The target is a DUF5329 domain-containing protein from Endozoicomonas.

Target sequence: MKIFSLTFLLLINISVLNNAYAETPSSEIDHLIAYVARSNCDFIRNGSSHPSSEAVEHMQNKYKYFRKKIKTAEQFIEMSASKSTLSGKPYWIKCPDRKEVPSQAWLLEELSRYRQNK

Starting nanobody, numbered sequentially along the chain: EVQLQASGGGLVQAGGSLRLSCAASGSIFLINDMAWYRQSPGKERELVAKSTSEGIIYADSVKGRFTISNDAAKNTVDLQMNSLKPEDTAVYYCNAESFNEDSPSFRPYNVWGQGTQVTVSS

Structure prediction before any mutation:
Amino acid sequence: MKIFSLTFLLLINISVLNNAYAETPSSEIDHLIAYVARSNCDFIRNGSSHPSSEAVEHMQNKYKYFRKKIKTAEQFIEMSASKSTLSGKPYWIKCPDRKEVPSQAWLLEELSRYRQNK
Amino acid sequence: EVQLQASGGGLVQAGGSLRLSCAASGSIFLINDMAWYRQSPGKERELVAKSTSEGIIYADSVKGRFTISNDAAKNTVDLQMNSLKPEDTAVYYCNAESFNEDSPSFRPYNVWGQGTQVTVSS
């Protein structure tokens, strides 16, 4: 009999009230994914560098996994784009001629810009 | 690497019930979707039930008779089969769409369990 472990992340449901904003969280999440897709940045996970197309695919796979728990763009960033669910190691972004920065901070900054320009 | 072990098959009279269980094991992985397929001799493997993040999908031939359910604590997905008919006779396979976010590939892949025989006699 083969014995393997499943990592199952069924976290506490966070009730997110969307009454303070008229915007849909899905439009913000779509914007963030598009922002990653059109960047010229490398995305670093567990010390390995990946182009933006692979980063988008990876984020979308994690988004699918966490779909029922993600109600806000901030939750999308935290759960799908900030750190390894398995190891806890943060993800990093390296853009040309720029210092490495945490992926979470980079995406939160863009979310703020997006909200200001609406 | 993820491995799936299906169990719970057997011989049952028409109108009876069986519960199939699929145990998933391995390390360093996430599971997106889990499903049961079946294959009768001379036919292609067909979807029976699928549990996704967006809901549950059943084949028309089993709606109302079969129920798929997860147990995260036991790392299992079960298929409760009620009101069984001779045409439900098949080898039943569990399937998982697995994702190891830390692997170099980072792409989901499907894992298949070994089948378990279900035979429904009239």

All structures here were computed rather than measured, and every verdict on binding is a prediction drawn from a modeled interface.

The first variant put G26K in the nanobody's CDR1 loop and D102W in CDR3. The starting design, serving as the parent sequence, could not be placed reliably on the target, so neither old residue had known contacts. The pair was predicted to weaken binding. Its placement was also uncertain, leaving no structural explanation.

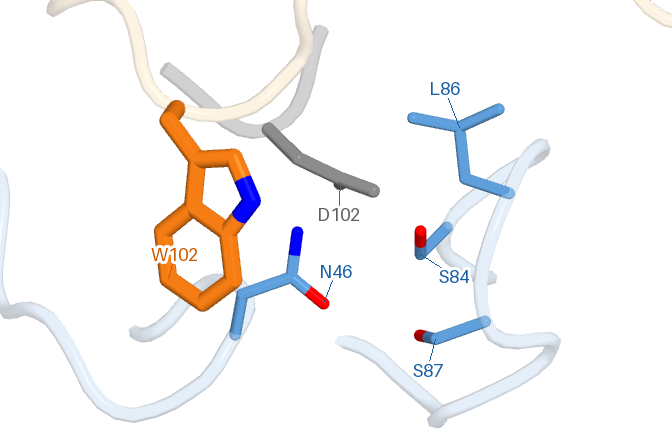
D102W with target N46, S84, L86 and S87; close-ups show the old side chain in gray, the new one in orange and target residues in blue. Throughout, dashed lines are the polar contacts of just the one model drawn; a bond that most other predictions lack is treated as absent in the text.

F29S+F99L+D102L removed two aromatic rings and a negative charge from CDR1 and CDR3, none with established partners. This variant was a poorer predicted binder, and it too lacked a trustworthy pose.

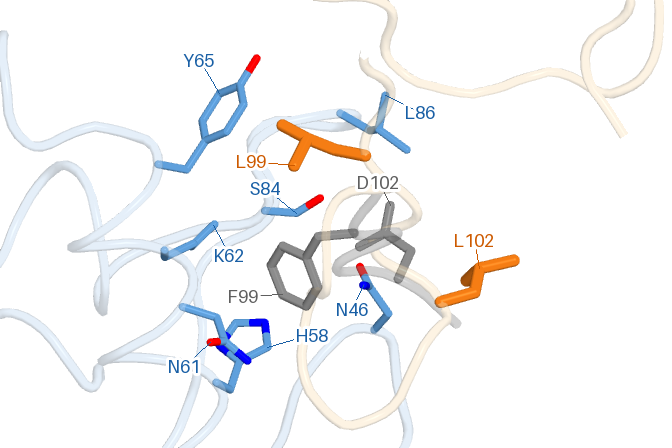
F99L and D102L with target N46, H58, N61, K62 and L86.

G26E+E101K+R107Y added an acid to CDR1, and reversed one charge and removed another in CDR3, again at sites with unknown contacts. The combination was predicted to diminish binding. With no settled orientation, the loss could not be traced to any one swap.

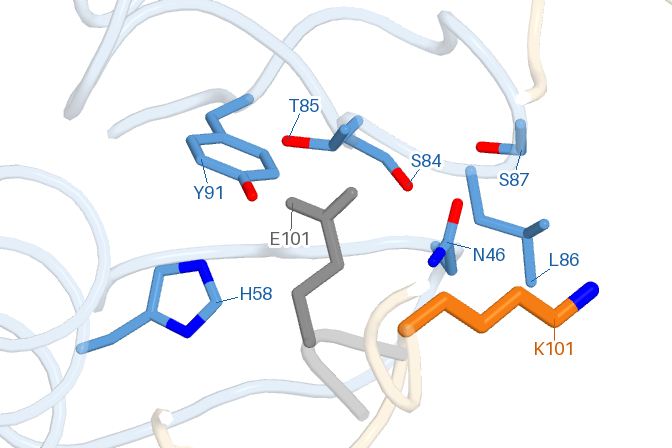
E101K with target S84, T85, L86 and Y91.

G26N+E97I+E101D replaced the same CDR1 glycine and two CDR3 glutamates, whose partners were equally undefined. Predicted binding stayed about the same, the docking remained uncertain, and the parent sequence was kept.

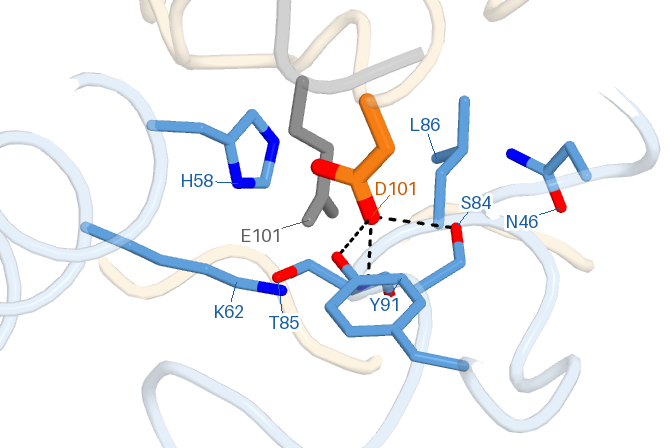
E101D with target K62, S84, T85 and L86.

N32I+E101D+F106Q made a CDR1 position hydrophobic, shortened a CDR3 acid and exchanged a CDR3 ring for an amide. None of the old residues had assignable contacts. The result was a better predicted binder with a well-defined pose, and it became the parent sequence.

The nanobody's I32 rested against N61 and K64 on a target helix, while Q106 lay against target H58 and hydrogen-bonded to R45. D101 formed a salt bridge with target K62 and hydrogen bonds to S84, T85 and the backbone of T85 and L86, and its own backbone bonded to Y91. A short carboxylate plausibly suits this cluster of hydrogen-bond donors. Yet E101D had brought no net gain in the previous variant, so it could not take the credit alone.

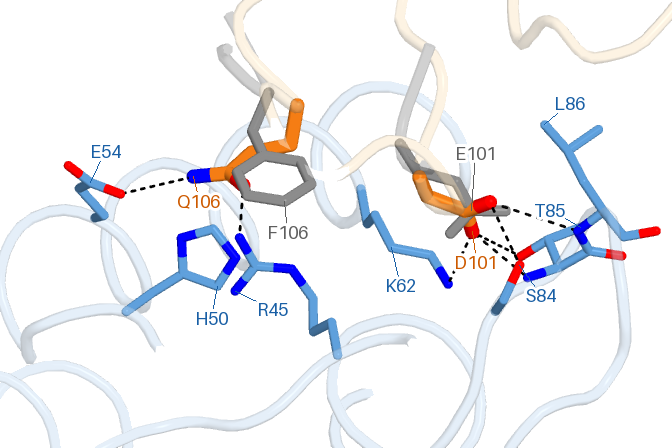
E101D and F106Q with target R45, K62, S84, T85 and L86.

F99L changed only the CDR3 phenylalanine that lay against target H58, N61 and K62. It was predicted to be severely damaging, and the pose became unreliable. Leucine is hydrophobic too, so the site probably needs the broad, flat surface of a ring.

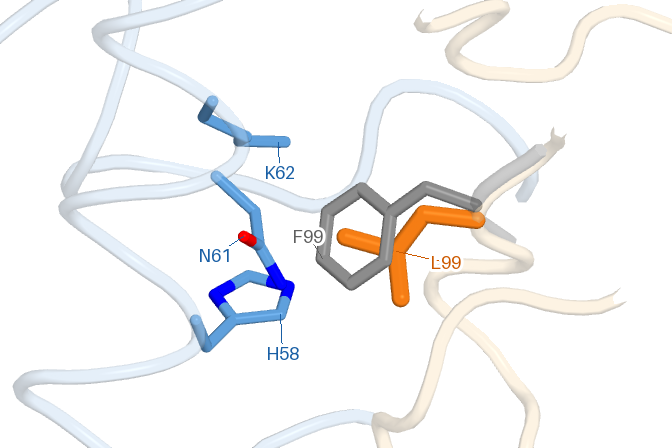
F99L with target H58, N61 and K62.

F99R+D102E replaced that ring again and lengthened the nanobody's D102, which hydrogen-bonded to target S84 and S87 and, through its backbone, to N46. This made a far poorer predicted binder with no dependable placement. Losing the ring may have been enough, and arginine would also bring a positive charge close to target K62.

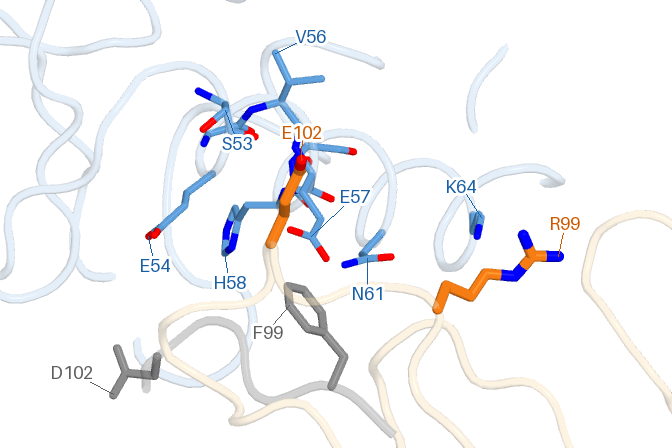
F99R and D102E laid onto the parent sequence's pose, with target E57, H58 and N61.

L30I+Q106F+P108F involved CDR1's L30, nestled against target Y65, T85 and L86, along with Q106, by target R45 and H58, and P108, touching target N61. The swaps were predicted to weaken binding, and the model no longer settled on a pose. Phenylalanine cannot reproduce glutamine's side-chain hydrogen bonds, though altered shape at 30 or extra bulk at 108 could also have mattered.

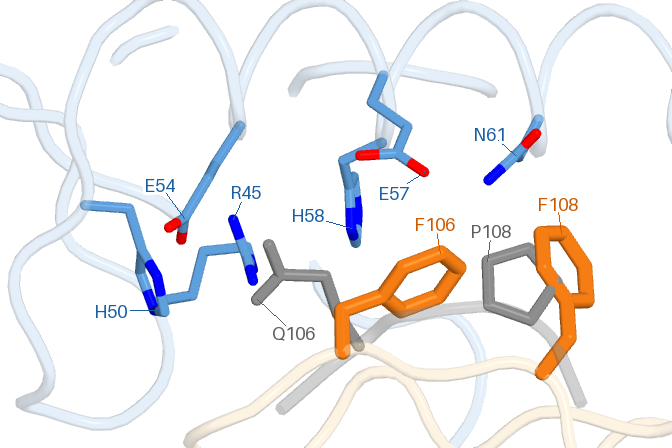
Q106F and P108F with target R45, E57, H58 and N61.

F99Q+D101T+D102I altered the ring on the target helix and both aspartates that bonded to the target's S84–S87 loop. Predicted binding was sharply diminished, and no clear pose emerged. The likely cost was losing aromatic packing, the K62 salt bridge and several hydrogen bonds at once.

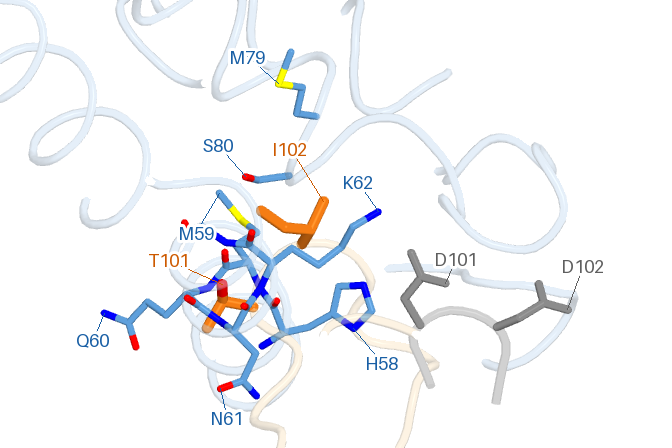
D101T and D102I laid onto the parent sequence's pose, with target H58, N61 and K62.

S53N+P108T changed a CDR2 serine that touched target K64 and R67, plus the CDR3 proline beside target N61. The pair was predicted to boost binding greatly and was carried into the parent sequence.

The new N53 hydrogen-bonded to the backbone of target K64 and Y65 and leaned against K68, while T108 kept the N61 contact. Nearby, Q106 gained contact with target E57 but lost its bond to R45. Asparagine's amide seems well placed to reach backbone groups at the end of the helix, although removing proline may also have let CDR3 adjust. Neither swap was tested alone.

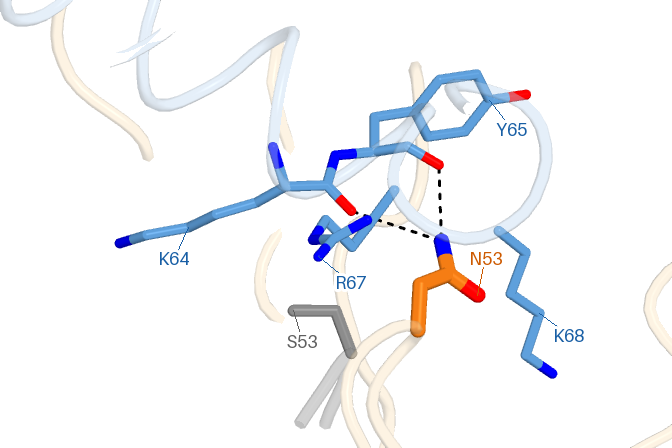
S53N with target K64, Y65, R67 and K68.

L30M+D101L replaced the leucine against target Y65, T85 and L86 and the aspartate paired with target K62. This variant was predicted to weaken binding drastically and could not be docked with confidence. Leucine offers neither charge nor side-chain hydrogen bonds, making position 101 the likelier cause, though methionine may have contributed.

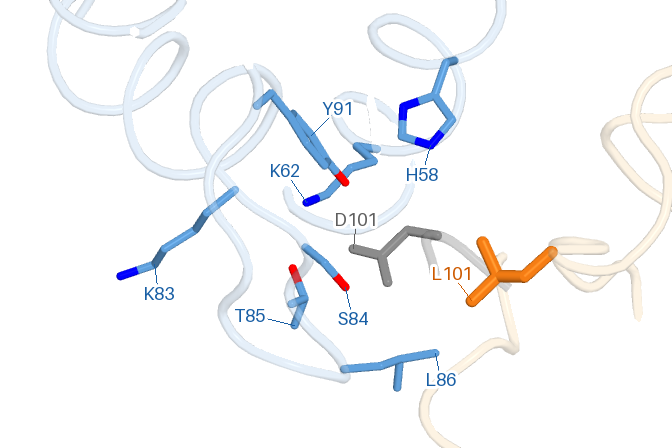
D101L laid onto the parent sequence's pose, with target K62, S84, T85 and L86.

Next came I32H+D102N+P104V. In the parent sequence, I32 touched target N61, K64 and Y65, D102 bonded to target N46, S84 and S87 while contacting L86, and P104's backbone bonded to target R45. The trio was predicted to be highly damaging, leaving the orientation unresolved. A polar ring may fit poorly at 32, or the loop may have needed proline's rigidity.

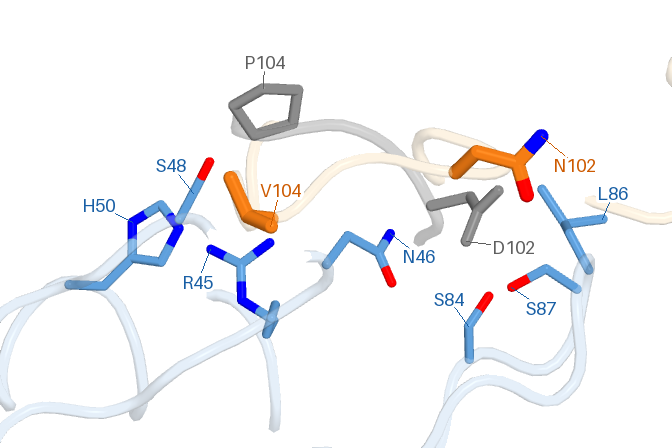
D102N and P104V laid onto the parent sequence's pose, with target R45, N46, S84 and S87.

I28L+L30P+T108V changed I28, which only grazed target L86, as well as L30 on the target's Y65, T85 and L86 patch and T108 beside target N61. It was a much poorer predicted binder, without a credible pose. Proline at 30 would shorten the hydrophobic reach and constrain CDR1, a plausible cause that this variant did not isolate.

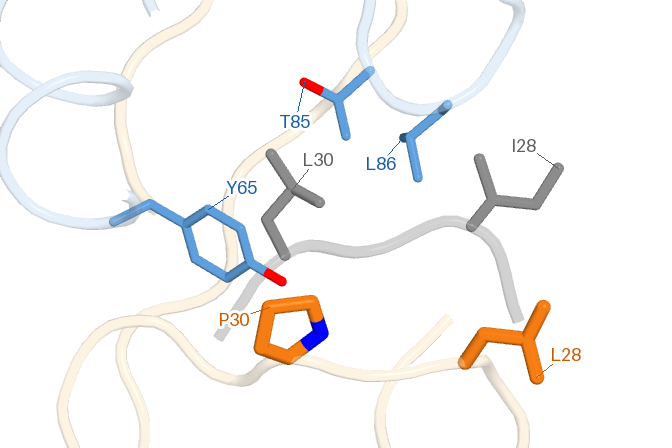
I28L and L30P laid onto the parent sequence's pose, with target Y65, T85 and L86.

D102Q+Q106S replaced the aspartate bonded to target N46, S84 and S87 and the glutamine lying along target E54, E57 and H58. The swaps were predicted to be tolerated, with little net change, and were not kept.

Q102 touched target L86 and S87 but lost the aspartate's hydrogen bonds, and D101's network shifted. S106 retained the helix contacts and added bonds to target R45 and the backbone of target E54. Gains at 106 may have offset losses at 102, and the aspartate there was apparently not indispensable.

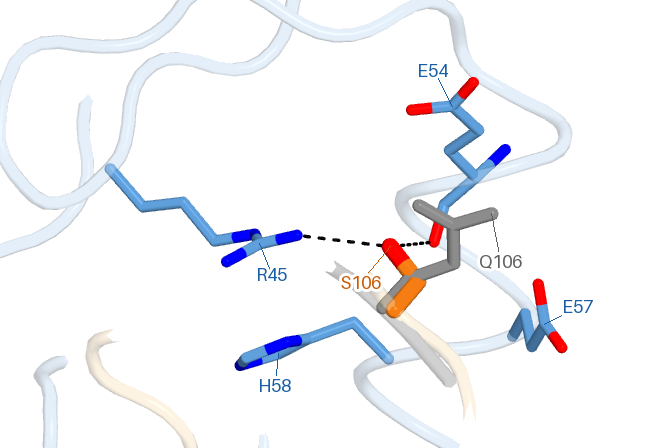
Q106S with target R45, E54, E57 and H58.

I28S put a small polar residue in place of the CDR1 isoleucine that brushed target L86. It was predicted to strengthen binding and joined the parent sequence. Serine also made only glancing contact, but the nanobody's N100 now rested against L86. Trimming an underused side chain perhaps let the loops settle, though the contacts explain little.

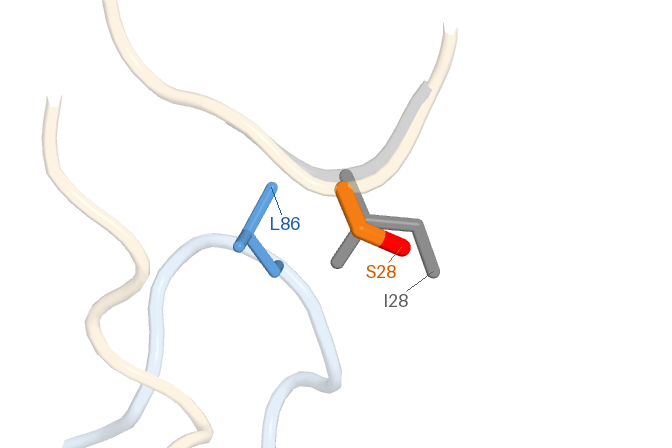
I28S with target L86.

I31Y+N53Q enlarged a CDR1 residue that just reached target Y65 and lengthened the asparagine bonded to the backbone of target K64 and Y65. Predicted binding fell steeply, and the placement became doubtful. Glutamine's extra carbon may have pushed the amide out of position, or tyrosine may have crowded the interface.

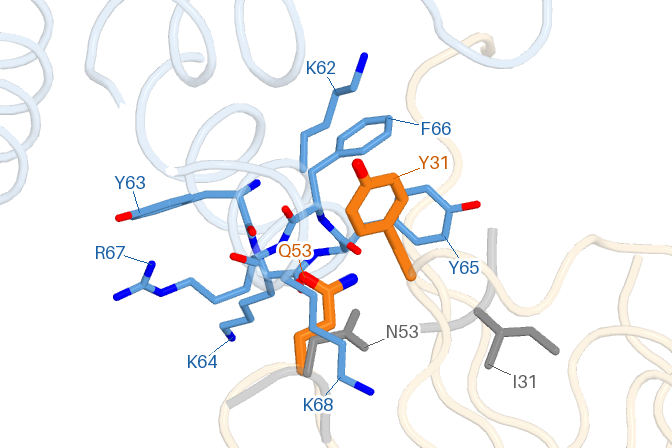
I31Y and N53Q laid onto the parent sequence's pose, with target K64, Y65 and K68.

The best design carried I28S+N32I+S53N+E101D+F106Q+P108T. It was a far better predicted binder than the start, with a confidently modeled interface.

Final sequence: EVQLQASGGGLVQAGGSLRLSCAASGSSFLIIDMAWYRQSPGKERELVAKSTNEGIIYADSVKGRFTISNDAAKNTVDLQMNSLKPEDTAVYYCNAESFNDDSPSQRTYNVWGQGTQVTVSS

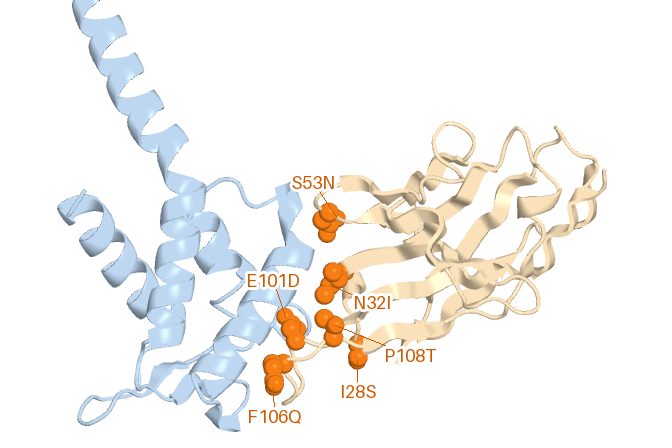
The whole final complex, with the target in pale blue, the nanobody in pale orange and side chains that differ from the start as orange spheres.

For this target, the predictions favor a binder that grips both the E54–K68 helical face and the S84–S87 loop. On the helix, that means phenylalanine at nanobody position 99, the best-isolated preference, supported by a hydrophobic isoleucine at 32. Asparagine at 53 reaches the target backbone, and the neighboring nanobody E54 forms a salt bridge with target R67. Polar residues suit 106 and 108.

At the loop, the predictions favor aspartate at 101 to engage target K62, S84 and T85, and leucine at 30 to cover target Y65, T85 and L86. Aspartate at 102 adds hydrogen bonds, although glutamine was accepted alongside Q106S, and serine is preferred to isoleucine at the peripheral position 28.

The clearest thing to avoid is losing the ring at 99. Removing the charge at 101, replacing L30 or P104, and adding bulk at 31, 53 or 108 also accompanied poorer predictions, but only in combined swaps, so those warnings are less certain.